Side-chain recognition between a nanobody and a bacterial Tudor domain

A surface rich in lysine, serine and threonine poses a difficult problem for a binder. Its side chains and exposed backbone are already well served by water, and a partner must compensate for whatever water it displaces. The site examined here was such a surface, formed by strands and loops of the hypervirulence associated protein TUDOR domain-containing protein from Alphaproteobacteria.

Target sequence: MRREFEHGDAVSWDTSQGKTEGRVVRKQTSQTKIKGHIVKASAENPQYIVESDKSGKRAAHKPEELRKV

Starting nanobody (VHH) sequence: DVQLVESGGGLVQPGGSLRLSCAASGFTLSIYAMGWFRQAPGKEREFIGAIDVADGETWYAYSEKGRFTISRDNSKNTLYLQMNSLRPEDTAVYYCAAETSDDITQQEWNYWGQGTLVTVSS

Folding the sequences together gives this model.
């Protein structure tokens, strides 16, 4: 199964501090960084950059880790 | 610990501009990101935008319409919020926040200022 998301889609995901909700910022198909940590994304293994609605914090998640809300 | 002190708030007319500052101080912790929030009367605190200290990337709340610009002084831990085209609905207490953990799984900000009041009224 392949989940696809677009910029602005409302999504939820799990964090070390519980489930949170936010928005999809972009699909990442190449390596990048968040707060100096490497996000290993590629065309074969894309990830989505998401942003928490409450905190504004950004994270990278694989498609299967996100749920539309 | 990190201490955050906001300044620059006050009364401004609609259509005006205001620049807020947030001075960060402390001897013990690195700051990885800084952000701005606001809380209007009767509303929940809302995210405005933030900056990553390491690479200088800025990002803004999804609903932000481009009237606000975040910047940071490279020589200091001082964060700025430039607010243009101010409207009465921008009236709020504006808070600075800082992230001192490099744990990318953490979704909450570590440190908060006490806030500075911005009132937009004729």
């Amino acid at each position: 199964m392949r989940r696809e998301f677009e910029h602005g889609d409302a999504v939820s995901w799990d964090t070390s501090q519980g489930k949170t909700e936010g928005r999809v910022v972009r699909k990442q198909t190449s390596q990048t960084k968040i707060k100096g940590h490497i996000v290993k994304a590629s065309a074969e293994n894309p990830q989505y950059i998401v942003e928490s609605d409450k905190s504004g914090k950004r994270a990278a998640h694989k498609p299967e880790e996100l749920r539309k809300v | 610990d990190v201490q955050l002190v906001e300044s620059g708030g006050g009364l401004v007319q609609p259509g005006g501009s205001l620049r807020l500052s947030c001075a960060a101080s402390g001897f013990t912790l690195s700051i990885y990101a800084m952000g701005w929030f606001r809380q209007a009367p009767g509303k929940e605190r809302e995210f405005i935008g933030a900056i990553d200290v390491a690479d200088g990337e800025t990002w803004y709340a999804y609903s932000e319409k481009g009237r606000f610009t975040i910047s940071r002084d490279n020589s200091k831990n001082t964060l700025y919020l430039q607010m243009n085209s101010l409207r009465p609905e921008d009236t709020a207490v504006y808070y600075c926040a800082a992230e001192t953990s490099d744990d990318i799984t953490q979704q909450e900000w570590n440190y908060w200022g006490q806030g500075t009041l911005v009132t937009v009224s004729s």

Residues are numbered sequentially along each chain, without an antibody numbering scheme. All structures and effects on binding were computed, and none was tested by experiment. Each variant carried one swap in the binder and was compared with the reference, the best design up to that point.

In the starting design, the binder's CDR3 loop ran along target residues T15 to Q17, I34 to H37 and S55 to K57. CDR2 met target G56 and R58, while framework residues F37 and F47 rested against target S55.

Introduced into the binder, Q107W lowered the predicted affinity. The CDR3 glutamine had lain against target T15 and made backbone hydrogen bonds with Q17 and S55. The tryptophan variant could not be placed reliably, possibly because an indole was too bulky for the space between these loops.

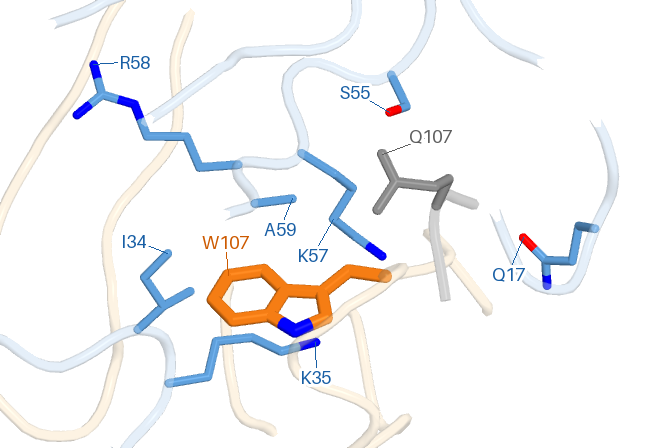
Q107W laid onto the earlier pose, with the old side chain gray, the new one orange and target residues, including Q17, S55 and K57, blue. Dashes in these pictures mark polar contacts in a single prediction; some don't hold up in repeat predictions, and the text doesn't count them.

In modeled binding, the E108R variant underperformed the reference. The CDR3 glutamate had made a backbone hydrogen bond with target K57, and no dependable arrangement emerged with arginine. Arginine has the same backbone, so the likelier cause was positive charge brought near the lysine.

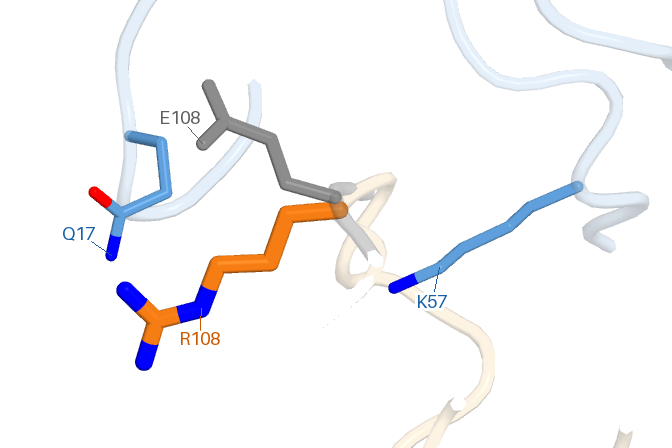
E108R with target Q17 and K57.

The model indicated that W59E weakened the interface. This CDR2 tryptophan had donated a hydrogen bond to the backbone of target G56 and leaned on R58. Although glutamate might in principle pair with that arginine, the variant had no well-defined binding mode.

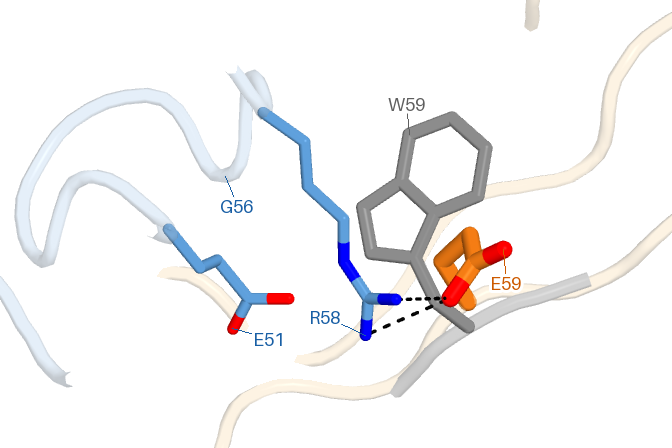
W59E with target E51, G56 and R58.

As a result of W59D, predicted affinity decreased. The shorter acid also left the complex unresolved, suggesting that negative charge near target R58 could not replace the ring's flat surface and its bond to G56.

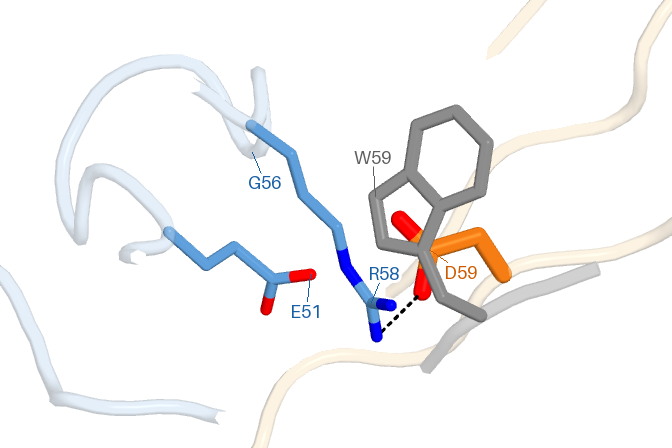
W59D with target E51, G56 and R58.

Placed in CDR3, T105D left the expected affinity about the same. Threonine had hydrogen-bonded to target S16. Aspartate bonded to that serine's side chain and backbone and lay against T15 and S16, while binder D103 gained a backbone hydrogen bond to target K35. Either small polar residue appeared to serve, and the reference kept threonine.

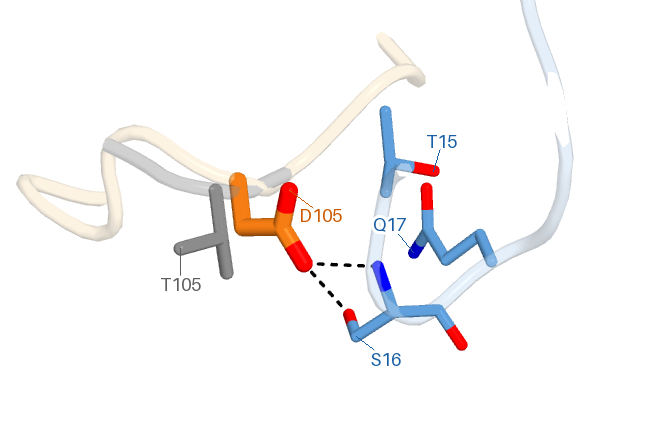
T105D with target T15, S16 and Q17.

The W59A variant was predicted to bind less well than the reference. Alanine removed the ring that had met target G56 and R58, and the binder's placement became uncertain. Since this swap added no charge, loss of the indole probably explained the acidic variants as well.

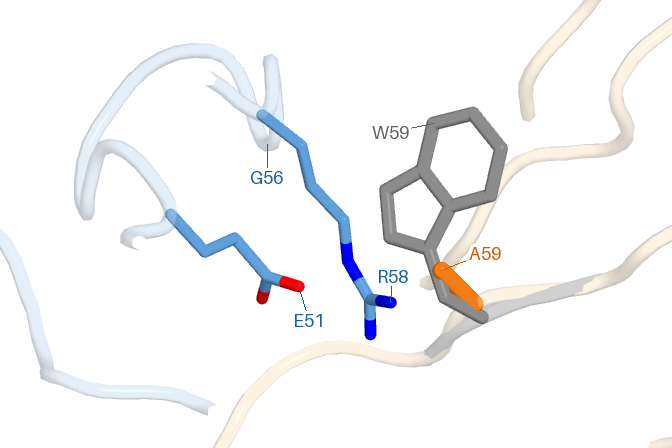
W59A laid onto the earlier pose, with target E51, G56 and R58.

According to the model, Q107S weakened the interface. No trustworthy geometry was found, but serine may have been too short to reproduce the glutamine's fit against target T15. Excess bulk was evidently not the only liability at this position.

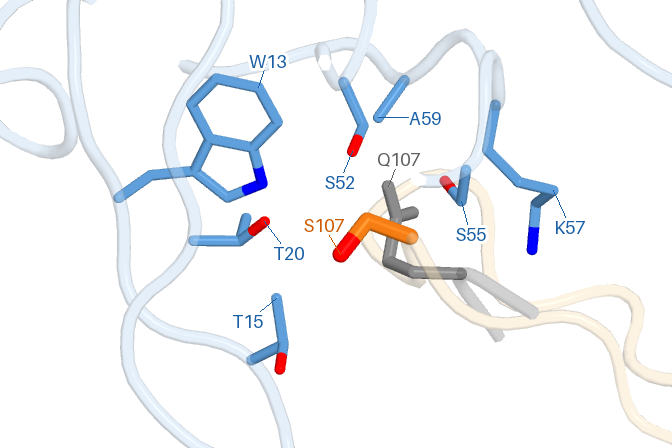
Q107S among target residues including T15, T20, S52 and S55.

With W109K, computed affinity fell. The CDR3 tryptophan had covered target K57 and hydrogen-bonded to the backbone of S55. The lysine variant found no clear orientation, plausibly because it traded that ring for a like charge beside K57.

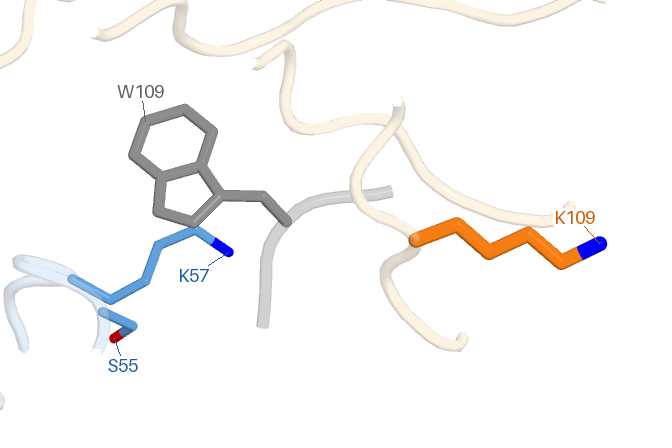
W109K laid onto the earlier pose, with target S55 and K57.

Introduced into CDR1, A33E improved the predicted affinity. Alanine had made no lasting contact, whereas glutamate formed a salt bridge with target K57 and lay along K35. Binder Y32 and D103 also gained contacts with K35, and binder Q107 with target T20. The salt bridge from binder E57 to target R58 was lost, as was the backbone bond from binder Q106 to K57. An acid beside the lysines apparently outweighed these losses, and the variant became the reference.

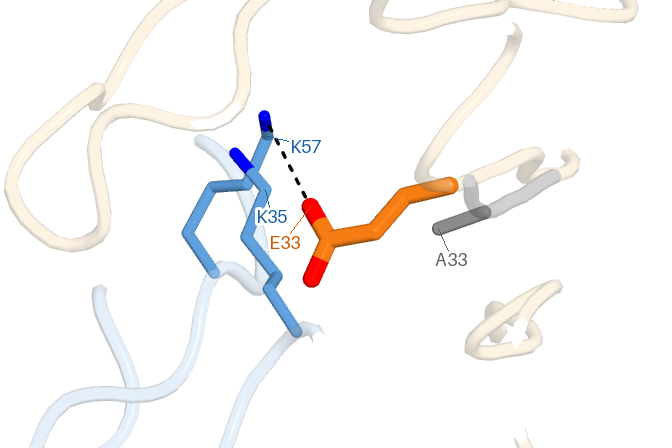
A33E with target K35 and K57.

The E33R variant's modeled binding fell far below that of the new reference. The salt bridge to target K57 was no longer possible, and no reliable complex emerged. Repulsion from K35 and K57 was the likely cause, implying that the glutamate's charge had mattered more than its length.

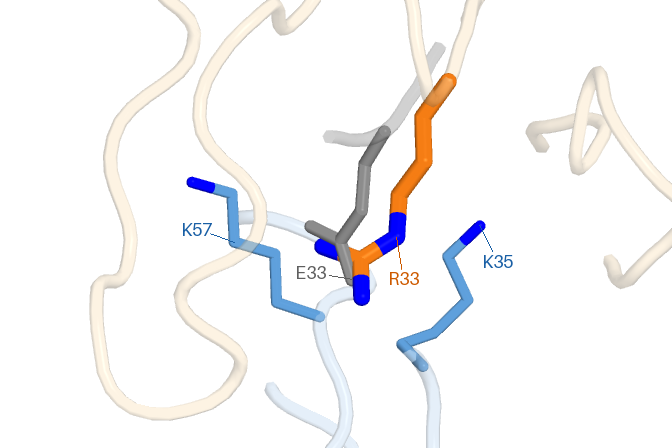
E33R with target K35 and K57.

The model indicated that W59L greatly weakened the interface, leaving the binder without a settled position. Leucine is hydrophobic, but it can neither donate a side-chain hydrogen bond to target G56 nor present an aromatic face to R58. Nonpolar bulk alone seemed insufficient.

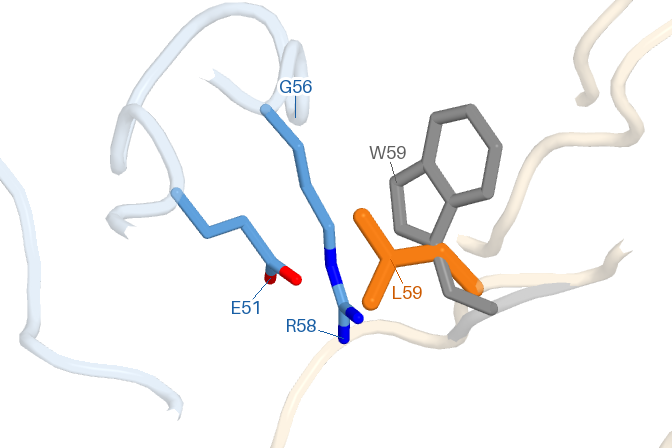
W59L laid onto the earlier pose, with target E51, G56 and R58.

As a result of E99W, predicted affinity dropped sharply. This CDR3 glutamate had rested against target K57 and formed a salt bridge with it. The variant's geometry was uncertain, but tryptophan removed the charge and may also have crowded the lysine.

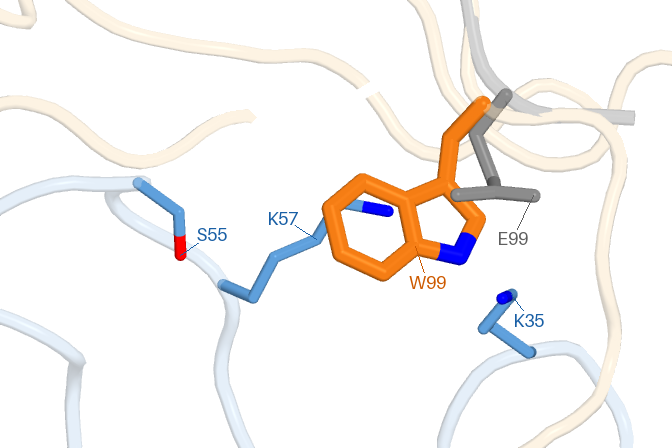
E99W laid onto the earlier pose, with target K35, S55 and K57.

Introduced into the binder, W109L severely compromised the expected affinity. Leucine could not supply the tryptophan's hydrogen bond to target S55, probably covered K57 less well, and gave no convincing complex. Charge repulsion was therefore not needed for a loss at this position.

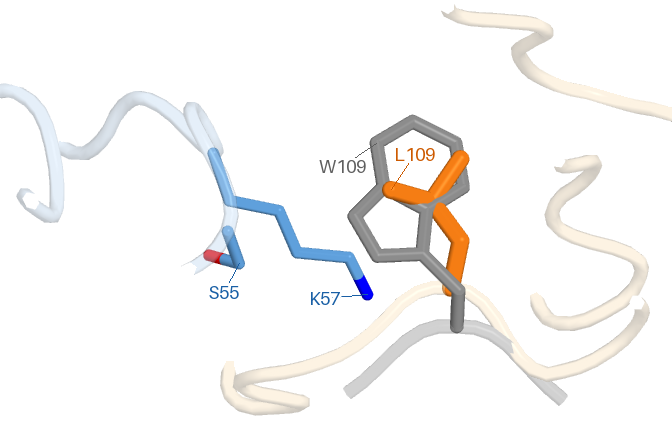
W109L with target S55 and K57.

In predicted binding, the W109Y variant trailed the reference by a wide margin. Tyrosine still lay on target K57, but the bond to the S55 backbone disappeared. Contacts shifted elsewhere too: binder Y32 and E33 no longer pressed on target K35, although binder I104 did, and binder E57 regained its salt bridge with target R58. Together with the lysine and leucine variants, this suggested a need for the shape and NH donor of the indole itself.

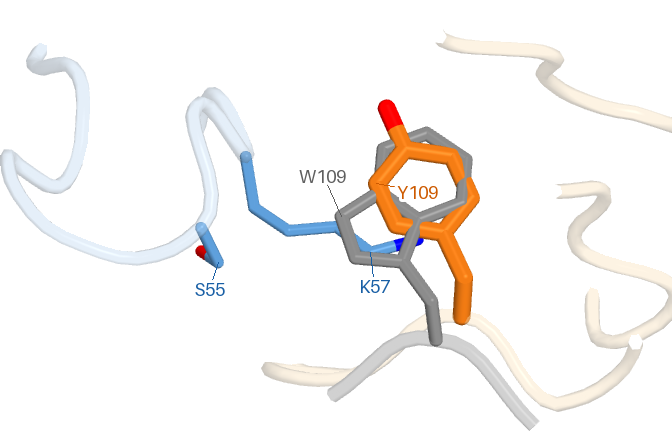
W109Y with target S55 and K57.

According to the model, Q107D strengthened the interface. In the reference, glutamine had touched target T15 and T20 and hydrogen-bonded to S52 and S55. Aspartate kept these contacts and the backbone bond to Q17, gave up the backbone bond to S55, and added a hydrogen bond to T20. A compact carboxylate probably suited this cluster of hydroxyl donors. Among other shifts, binder E33 gained a salt bridge with target K35, binder Q106 bonded to target S16, and binder F47 parted from S55. The swap joined A33E in the reference.

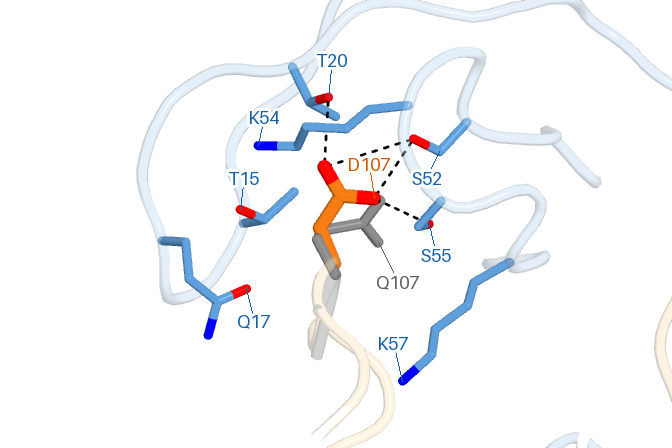
Q107D among target residues including T20, S52, K54 and S55.

With E99D, computed affinity increased. Glutamate had paired with target K57 in the reference, whereas aspartate formed salt bridges with K35 as well as K57. Binder D102 gained a hydrogen bond to target H37. In exchange, binder E33 lost its salt bridge to K35 and its packing against K57, and binder Q106 lost its bond to target S16. The shorter side chain may have held the same charge in a better place between the lysines, and the swap was carried forward.

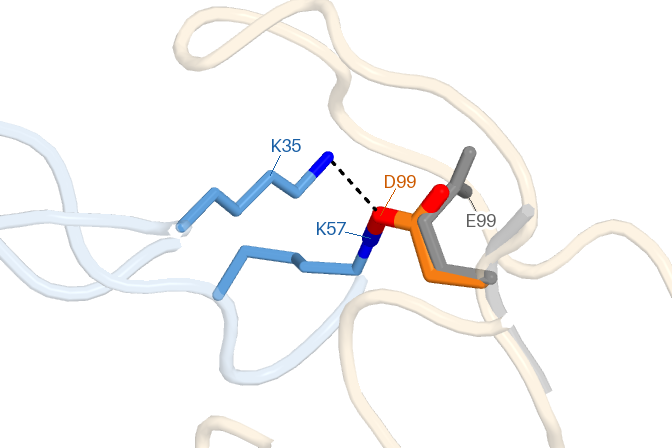
E99D with target K35 and K57.

Introduced into this reference, D107G gave a far lower predicted affinity. The aspartate had by then added a salt bridge with target K54 to its hydrogen bonds with T20, S52 and S55. With glycine the binder was modeled in a different pose, where this residue only grazed target K35 and K57, and binder D103 and T105 lost their bonds to target S16. New salt bridges from binder E57 to target R26 and R58 did not compensate. The aspartate appeared to anchor CDR3, and it was retained.

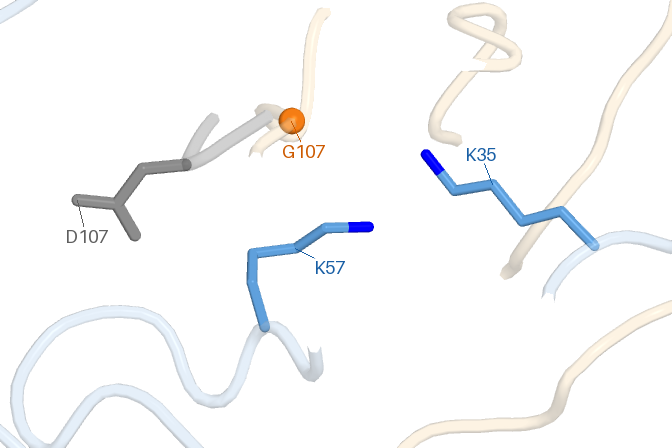
D107G with the old binder laid onto the new pose, beside target K35 and K57.

The best design of the series combined A33E, Q107D and E99D. It ranked far above the start in predicted binding, and its interface was modeled with confidence.

Final sequence: DVQLVESGGGLVQPGGSLRLSCAASGFTLSIYEMGWFRQAPGKEREFIGAIDVADGETWYAYSEKGRFTISRDNSKNTLYLQMNSLRPEDTAVYYCAADTSDDITQDEWNYWGQGTLVTVSS

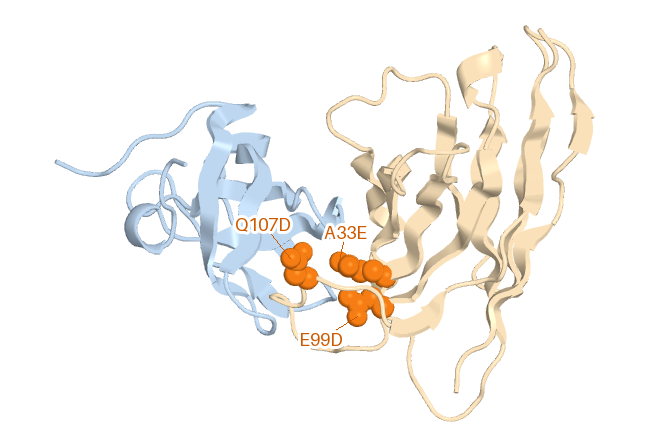
The final complex, with the target pale blue, the binder pale orange and the side chains that differ from the start as orange spheres.

Against this target, the predictions favored well-placed acids together with intact tryptophans. Glutamate at binder position 33 and aspartate at 99 answered target K35 and K57, while aspartate at 107 engaged the hydroxyls of target T20, S52 and S55 and the charge of K54. At 99 and 107, the shorter aspartate was preferred to the longer starting residue. Binder positions 59 and 109 called for tryptophan, which in each case bonded to the target backbone while lying against a basic side chain. Position 105 accepted either threonine or aspartate.

The predictions disfavored positive charge at binder positions 33, 108 and 109, a bulky ring at 99 or 107, and a residue as small as serine or glycine at 107. They also disfavored every tested replacement of W59 or W109, including acids at 59. Negative charge was expected to help only where it could reach a lysine or a cluster of hydroxyls without displacing an indole.